# Sequence changes in a minibinder against a cupin domain-containing protein

The target was a cupin domain-containing protein from Actinomycetes, possibly a single domain of it. The site comprised strands rich in aromatic residues, together with adjoining loops.

Target sequence: MGFFRLLLLGTDMTDAVRGLPGDMCQCPHWGYLLKGRLRMRTADGDEEYEAGDAFYWGPGHVPVALADTEYVDFSPTAEFREVIDHVKGQGG

Starting minibinder (67 residues): SREYEEVRRSMRPIKPVLPDIVRKFKRIVAAMPPSAATRRQRRQGREVIAELERFIRDLDAEDAAAN

Folding the sequences together gives this model.
């Protein structure tokens, strides 16, 4: 199990996750939105979150920030690192 | 450990919301069907909750010791 992280998101991650299985993040997340507003896209549809919302994001999701967003993230360290490494490569 | 200390320090500014996070994570786990398909997620959720509860206890103990 990973440690908690404070994460910031201000963009639509659709392009950043392209190339991962299903063109989506497969890392499971437990999270709590501190500030902002976030839409999470999945194969089954979209769900929106605002400050004070807790969530579980299973494999197969794409986060889309609707405002500058800060949230607490708890995810497995190895799986999270794999996604981050992919995202960094896409920004090249 | 050093990593635990740094995580705990980073969480101190949001200490007031940690109990709300615990309550809401518990609701999410409780809503998951008790089946083989959710077993991993339910275990992970319980582990996350236990870690949060530990952080709250550690922060409370630090505050009590400071009096």

Binder helix 2 initially lay across target W30, Y32 and A54, helix 1 met target F3 and F4, and helix 3 reached target M1, W30, Y56 and F74. All structures and binding outcomes were computed, and none came from experiment. Each trial modified the reference, the best design up to that point, and changes were carried forward only where stated.

## Trial 1: Q44W, L52F

Binder Q44 touched target M1 and hydrogen-bonded to target W30, while binder L52 met target F4. Applied together, Q44W and L52F were predicted to be neutral for binding. The tryptophan moved to target P28 and P76, and the phenylalanine added target V72, perhaps offsetting the lost hydrogen bond.

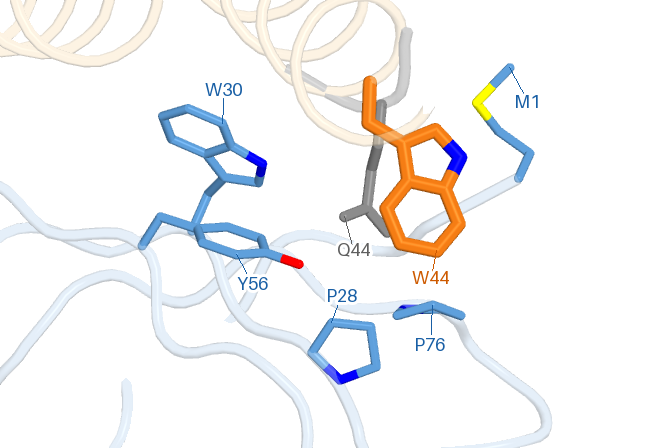
Q44W near target M1, P28, W30 and P76, with the old side chain gray, the new one orange and target residues blue. Each close-up shows one of several predicted models, with close polar atoms joined by dashes; a bond that most other predictions lack is treated as absent in the text.

## Trial 2: E3M, E47M

Binder E3 had no stable contact, and E47 rested on target M1. Changing both to methionine spared predicted affinity. M3 remained free and M47 only grazed target M1, so the added hydrophobic surface probably went unburied.

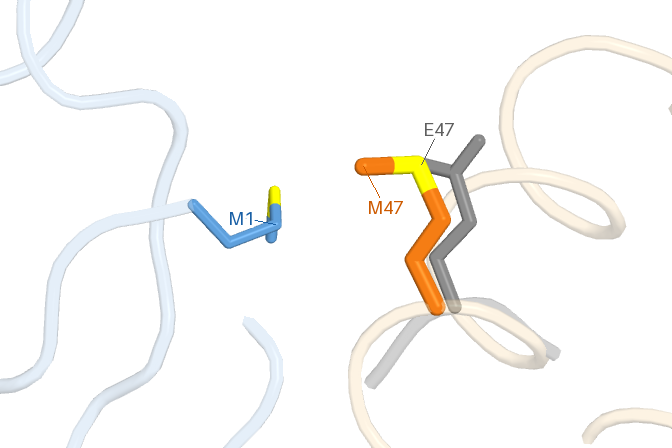
E47M beside target M1.

## Trial 3: E3I, I21P, E47R, E51G

Binder I21, E47 and E51 contacted target Y32, M1 and F74, respectively, while E3 was free. The variant was predicted to bind more weakly than the reference. P21 still met target Y32, but R47 and G51 lost their predecessors' packing. Proline and glycine may also have destabilized their helices.

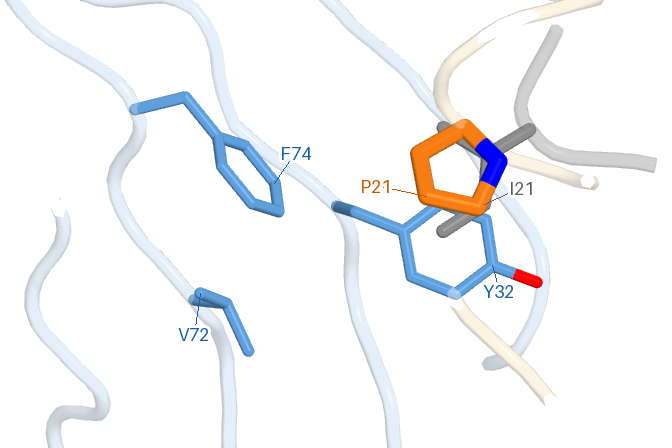
I21P near target Y32, V72 and F74.

## Trial 4: I14F

Binder loop residue I14 lay against target L34. Modelled binding of I14F showed parity with the reference. The ring additionally reached target F3, R5 and V72, and the contacts did not explain why this brought no benefit.

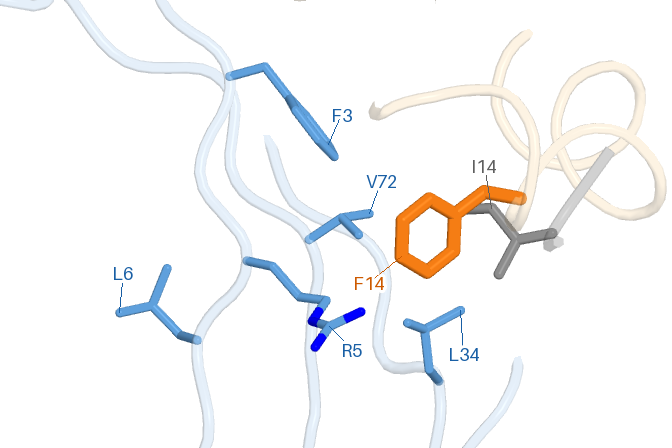
I14F among target F3, R5, L34 and V72.

## Trial 5: F25L, Q44F

Binder F25 covered target W30, G31 and A54, and Q44 hydrogen-bonded to target W30. The predicted effect of F25L with Q44F was null. L25 retained only target A54, whereas F44 spread over target W30, F74, S75 and P76. Lost and gained packing may have balanced.

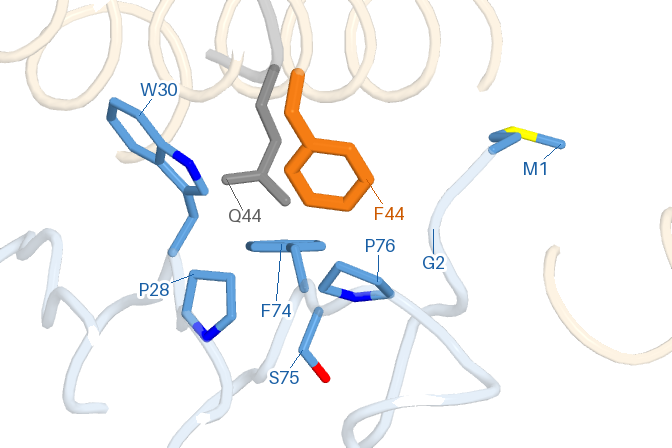
Q44F near target W30, F74, S75 and P76.

## Trial 6: I14F, I28M, E51M, F55I

Binder I28 touched target W30, A54 and F55, while binder I14, E51 and F55 met target L34, F74 and F4, respectively. The combined changes were predicted to be neutral for binding. M28 reached target Y56 as binder M32 left it, and F14 added target R5 while I55 disengaged, suggesting that packing was merely redistributed.

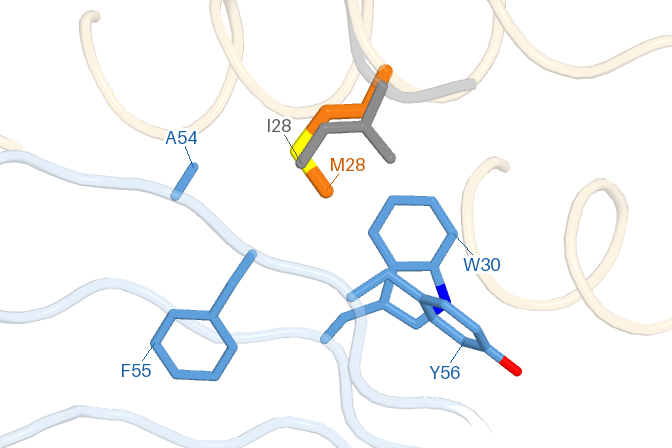
I28M against target W30, A54, F55 and Y56.

## Trial 7: Q44F, E47L

Binder Q44 and E47 both touched target M1, and Q44 also engaged target W30. Q44F with E47L left computed affinity essentially unchanged. F44 packed as in trial 5, and L47 found no lasting partner. The ring's gains may have been offset by loss of the hydrogen bond and of binder V48's contact with target W30.

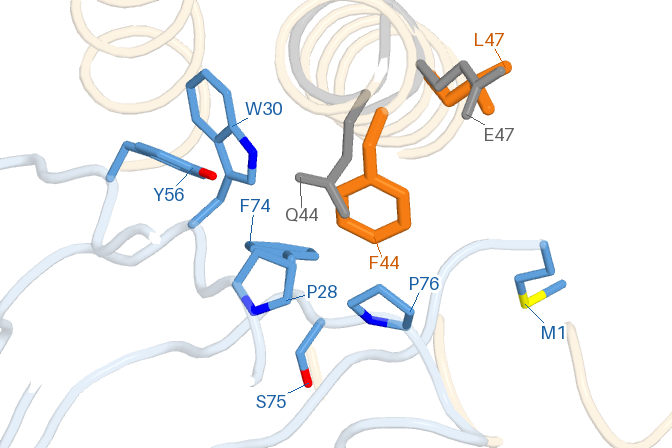
Q44F and E47L near target M1, W30, F74 and P76.

## Trial 8: V7M, I21V

Binder V7 contacted target F3, and I21 contacted target Y32. The variant was predicted to bind about as well as the reference. Both replacements kept those partners, suggesting tolerance of modest differences in nonpolar side-chain size.

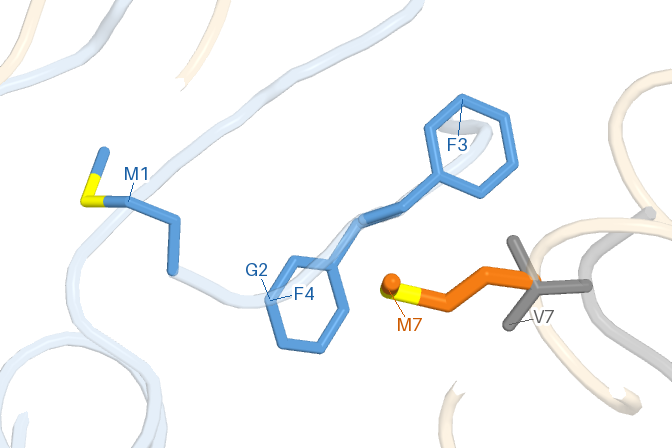
V7M beside target F3 and F4.

## Trial 9: V7I, Q44N

Binder V7 met target F3, and Q44 met target M1 and W30. With V7I and Q44N, modelled binding was on a par with the reference. I7 added target F4, whereas the shorter N44 scarcely reached target W30. The glutamine's hydrogen bond therefore appeared dispensable.

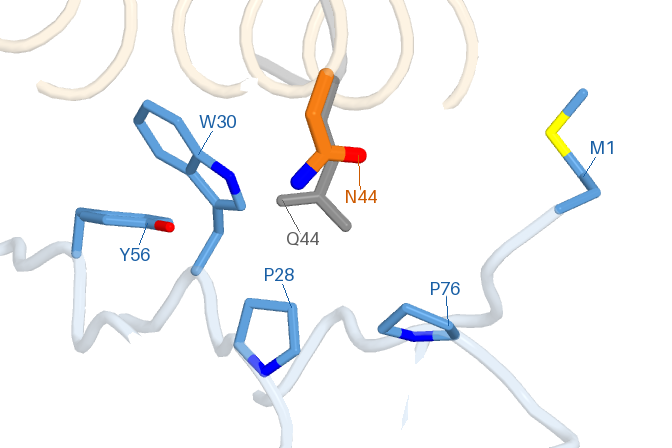
Q44N near target M1 and W30.

## Trial 10: V17M, F25Y, G45L, V48F

Binder V17 touched target Y32, while binder F25, V48 and, marginally, G45 bordered target W30. The predicted effect of these changes on binding was strongly unfavorable. No reliable bound arrangement emerged. Enlarging several residues around one tryptophan may have caused crowding, but no single change could be blamed.

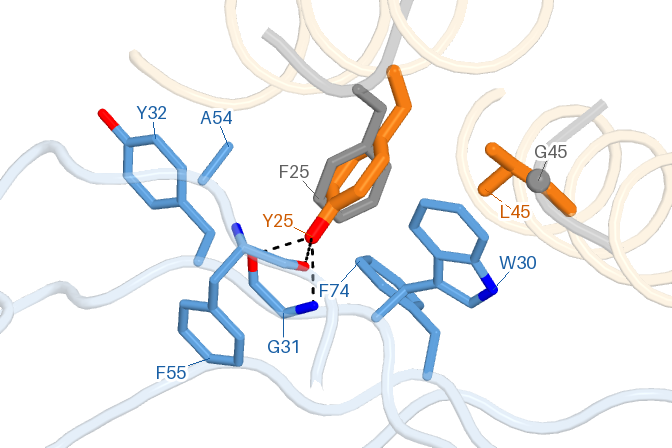
F25Y and G45L with target W30, A54 and F74.

## Trial 11: S10A, M11Y, D20M, V48R

Binder S10 grazed target L6, M11 met target F4, D20 hydrogen-bonded to target Y32, and V48 touched target M1, W30 and F74. The changes were predicted to be detrimental to binding. Y11 gained a hydrogen bond to the target F4 backbone, but M20 disengaged and binder K24 lost its bond to the target G52 backbone. Those losses, or the charge of R48 against target W30 and F74, may have been responsible.

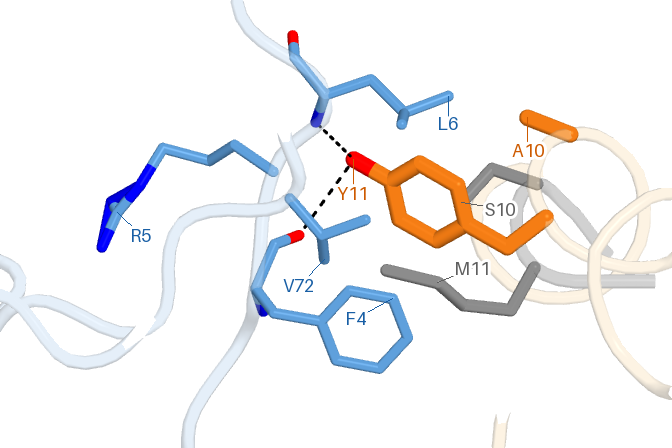
M11Y and S10A near target F4 and L6.

## Trial 12: I21E, Q41D, Q44W, E47L

Binder I21, Q41, Q44 and E47 contacted target Y32, Y56, W30 and M1, respectively. The changes severely compromised predicted affinity, and the binder could not be placed reliably. Because Q44W and E47L had been tolerated in other combinations, the carboxylates introduced beside aromatic rings were the likelier cause.

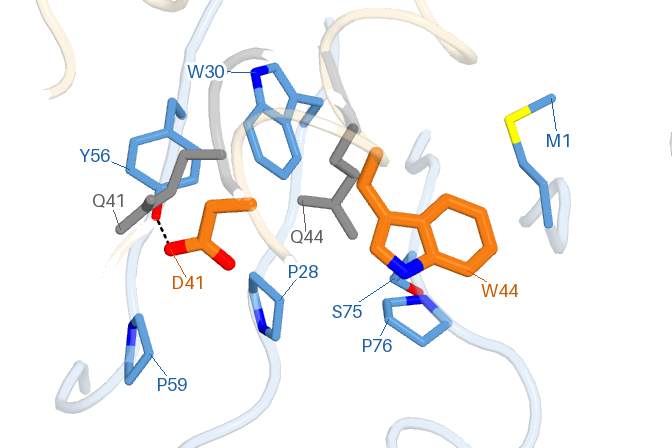
Q44W and Q41D with target W30, Y56 and P76.

## Trial 13: Q41A, Q44M

Binder Q41 lay on target Y56, and Q44 engaged target M1 and W30. The Q41A, Q44M variant was predicted to be the stronger binder and became the reference. A41 kept target Y56 and formed a hydrogen bond from its own backbone to target W30, while M44 touched target M1, P28, W30 and P76. A small residue near a flexible nonpolar one plausibly let helix 3 fit better, although neither change was tested alone.

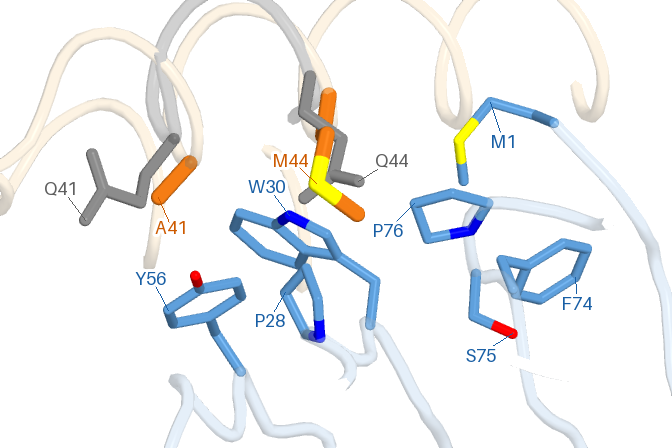
Q44M and Q41A near target P28, W30, Y56 and P76.

## Trial 14: V48Y

Binder V48 now touched target M1 and F74. Modelled binding of V48Y showed a gain over the reference, and the change was retained. The tyrosine contacted target F3, W30, F74 and S75, with some rearrangement of helix 1 contacts. Its ring probably filled space along the aromatic surface that valine could not span.

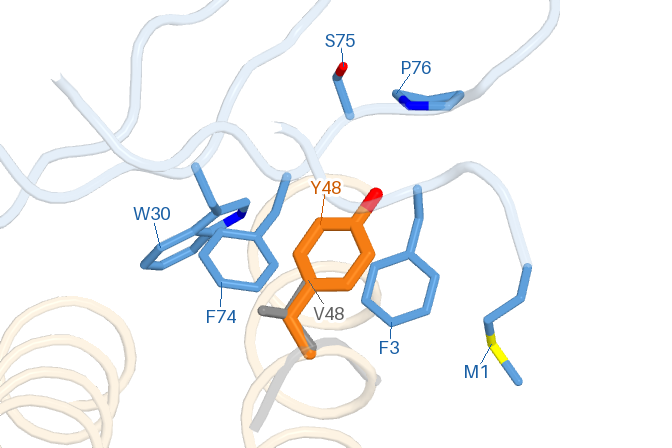
V48Y among target F3, W30, F74 and S75.

## Trial 15: E47G, A50T, E51L, F55T

Binder E51 touched target F3, whereas binder E47, A50 and F55 had no persistent partners. The predicted effect of the changes on binding was favorable, and all were carried forward. L51 settled on target M1, binder S10 gained target F4, and binder Y48 left target S75. The other new residues remained free. Nonpolar packing by leucine may have helped, but its contribution was not isolated.

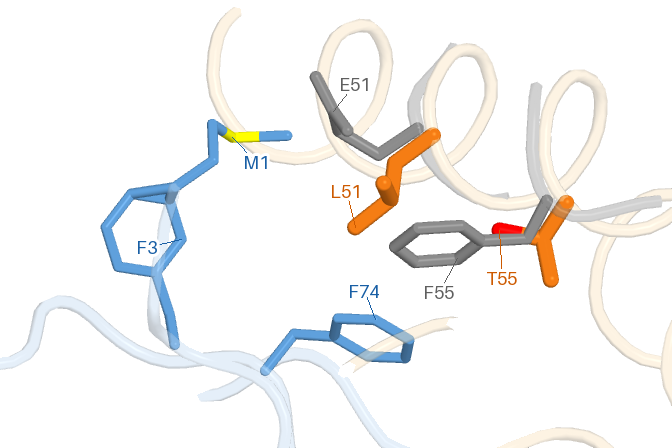
Binder changes E51L and F55T with target M1, F3 and F74.

## Trial 16: F25G, G45Y

Binder F25 covered target W30, G31, A54 and F74, and G45 brushed target W30. Together, F25G and G45Y were predicted to be highly detrimental to binding. G25 barely reached target A54, and although Y45 met target W30 and Y56, binder V29 and M32 lost that tryptophan. A ring supplied from helix 3 apparently could not replace the one removed from helix 2.

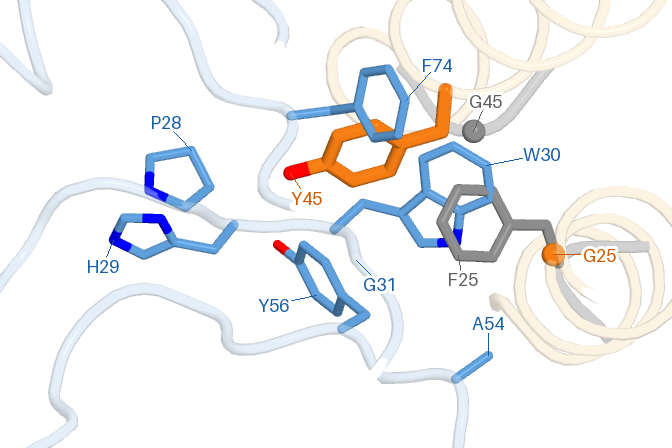
F25G and G45Y around target W30, A54 and Y56.

## Trial 17: I21W, F25V, R40V, A41F

Binder I21 met target Y32, F25 and A41 engaged target W30, and R40 formed a salt bridge with target E79. The changes sharply reduced predicted affinity, leaving no dependable model of the complex. Added bulk at binder positions 21 and 41, or loss of the ring and salt bridge, could have contributed.

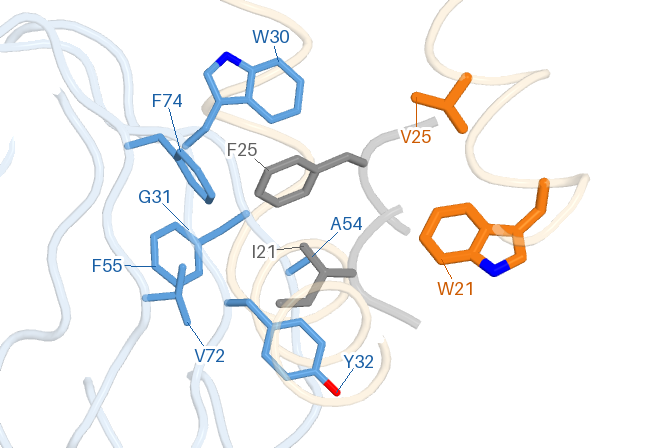
F25V and I21W, laid onto the earlier design's pose, with target W30, Y32, A54 and F74.

## Trial 18: I14H, I21L, R40V, M44Q

Binder I14 touched target F4 and L34, I21 met target Y32, R40 paired with target E79, and M44 covered target P28, W30 and P76. The variant was expected to bind more weakly than the reference. H14 met target L6 and L34, and L21 kept its partner. However, Q44 made only glancing contact, and both the salt bridge and binder A41's backbone hydrogen bond disappeared, suggesting a loosened helix 3.

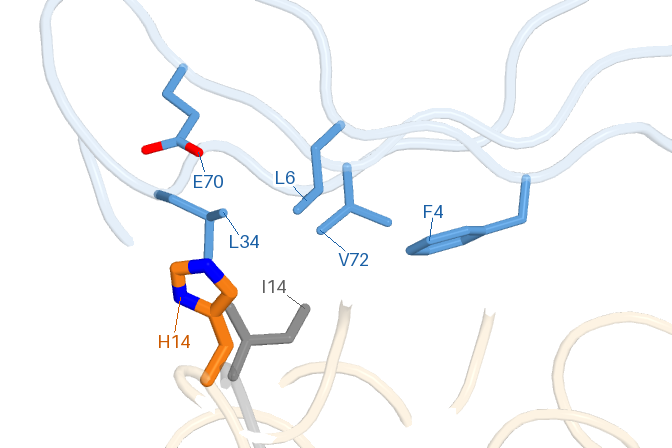
I14H near target F4, L6 and L34.

## Trial 19: F25I

Binder F25 spanned target W30, G31, A54 and F74. The predicted effect of F25I on binding was unfavorable. Isoleucine retained only target W30, and binder V7 and K24 lost their packing against target F4 and A54, respectively. The branched side chain probably could not cover the strands as the flat ring had.

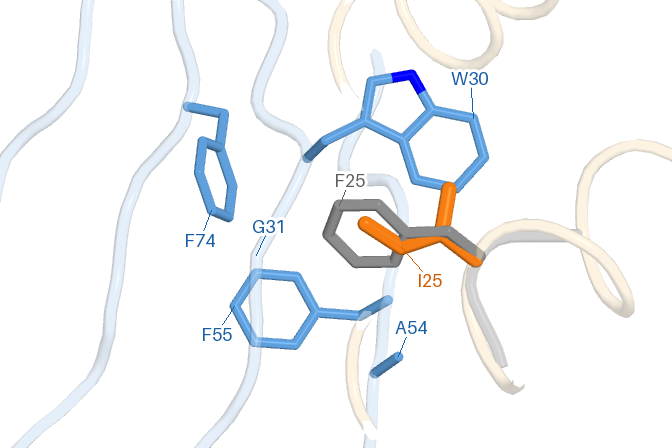
F25I with target W30, G31, A54 and F74.

## Final design and preferences of the target

The best design was that of trial 15, carrying Q41A, Q44M, E47G, V48Y, A50T, E51L and F55T. It was predicted to bind far better than the start, with a confidently modelled interface.

Final sequence: SREYEEVRRSMRPIKPVLPDIVRKFKRIVAAMPPSAATRRARRMGRGYITLLERTIRDLDAEDAAAN

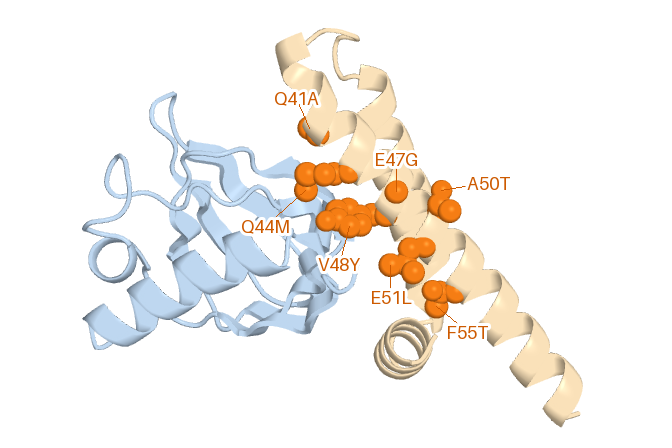
The final complex, with the target pale blue, the binder pale orange and side chains differing from the start as orange spheres.

The predictions favored a nonpolar enclosure around target W30 and F74, with aromatic rings at binder positions 25 and 48. Single changes supported both F25 and Y48, although leucine at 25 was tolerated alongside Q44F. Binder I28, V29 and M32 completed this surface. On helix 3, the favored combination was a small A41 whose backbone bonded to target W30, a flexible M44 reaching target P28 and P76, and a positive R40 opposite target E79, with nonpolar L51 and L52 farther along. Target Y32 was held by aliphatic binder residues 17 and 21 and a hydrogen bond from binder D20, while binder K24 bonded to the target G52 backbone.

Larger hydrophobic residues at binder positions 7 and 14 brought no evident predicted gain. The predictions argued against isoleucine or still smaller residues at 25. With less certainty, because these changes came in groups, they also argued against charge at 21, 41 or 48, proline within helix 2, and bulky side chains at 41 or 45.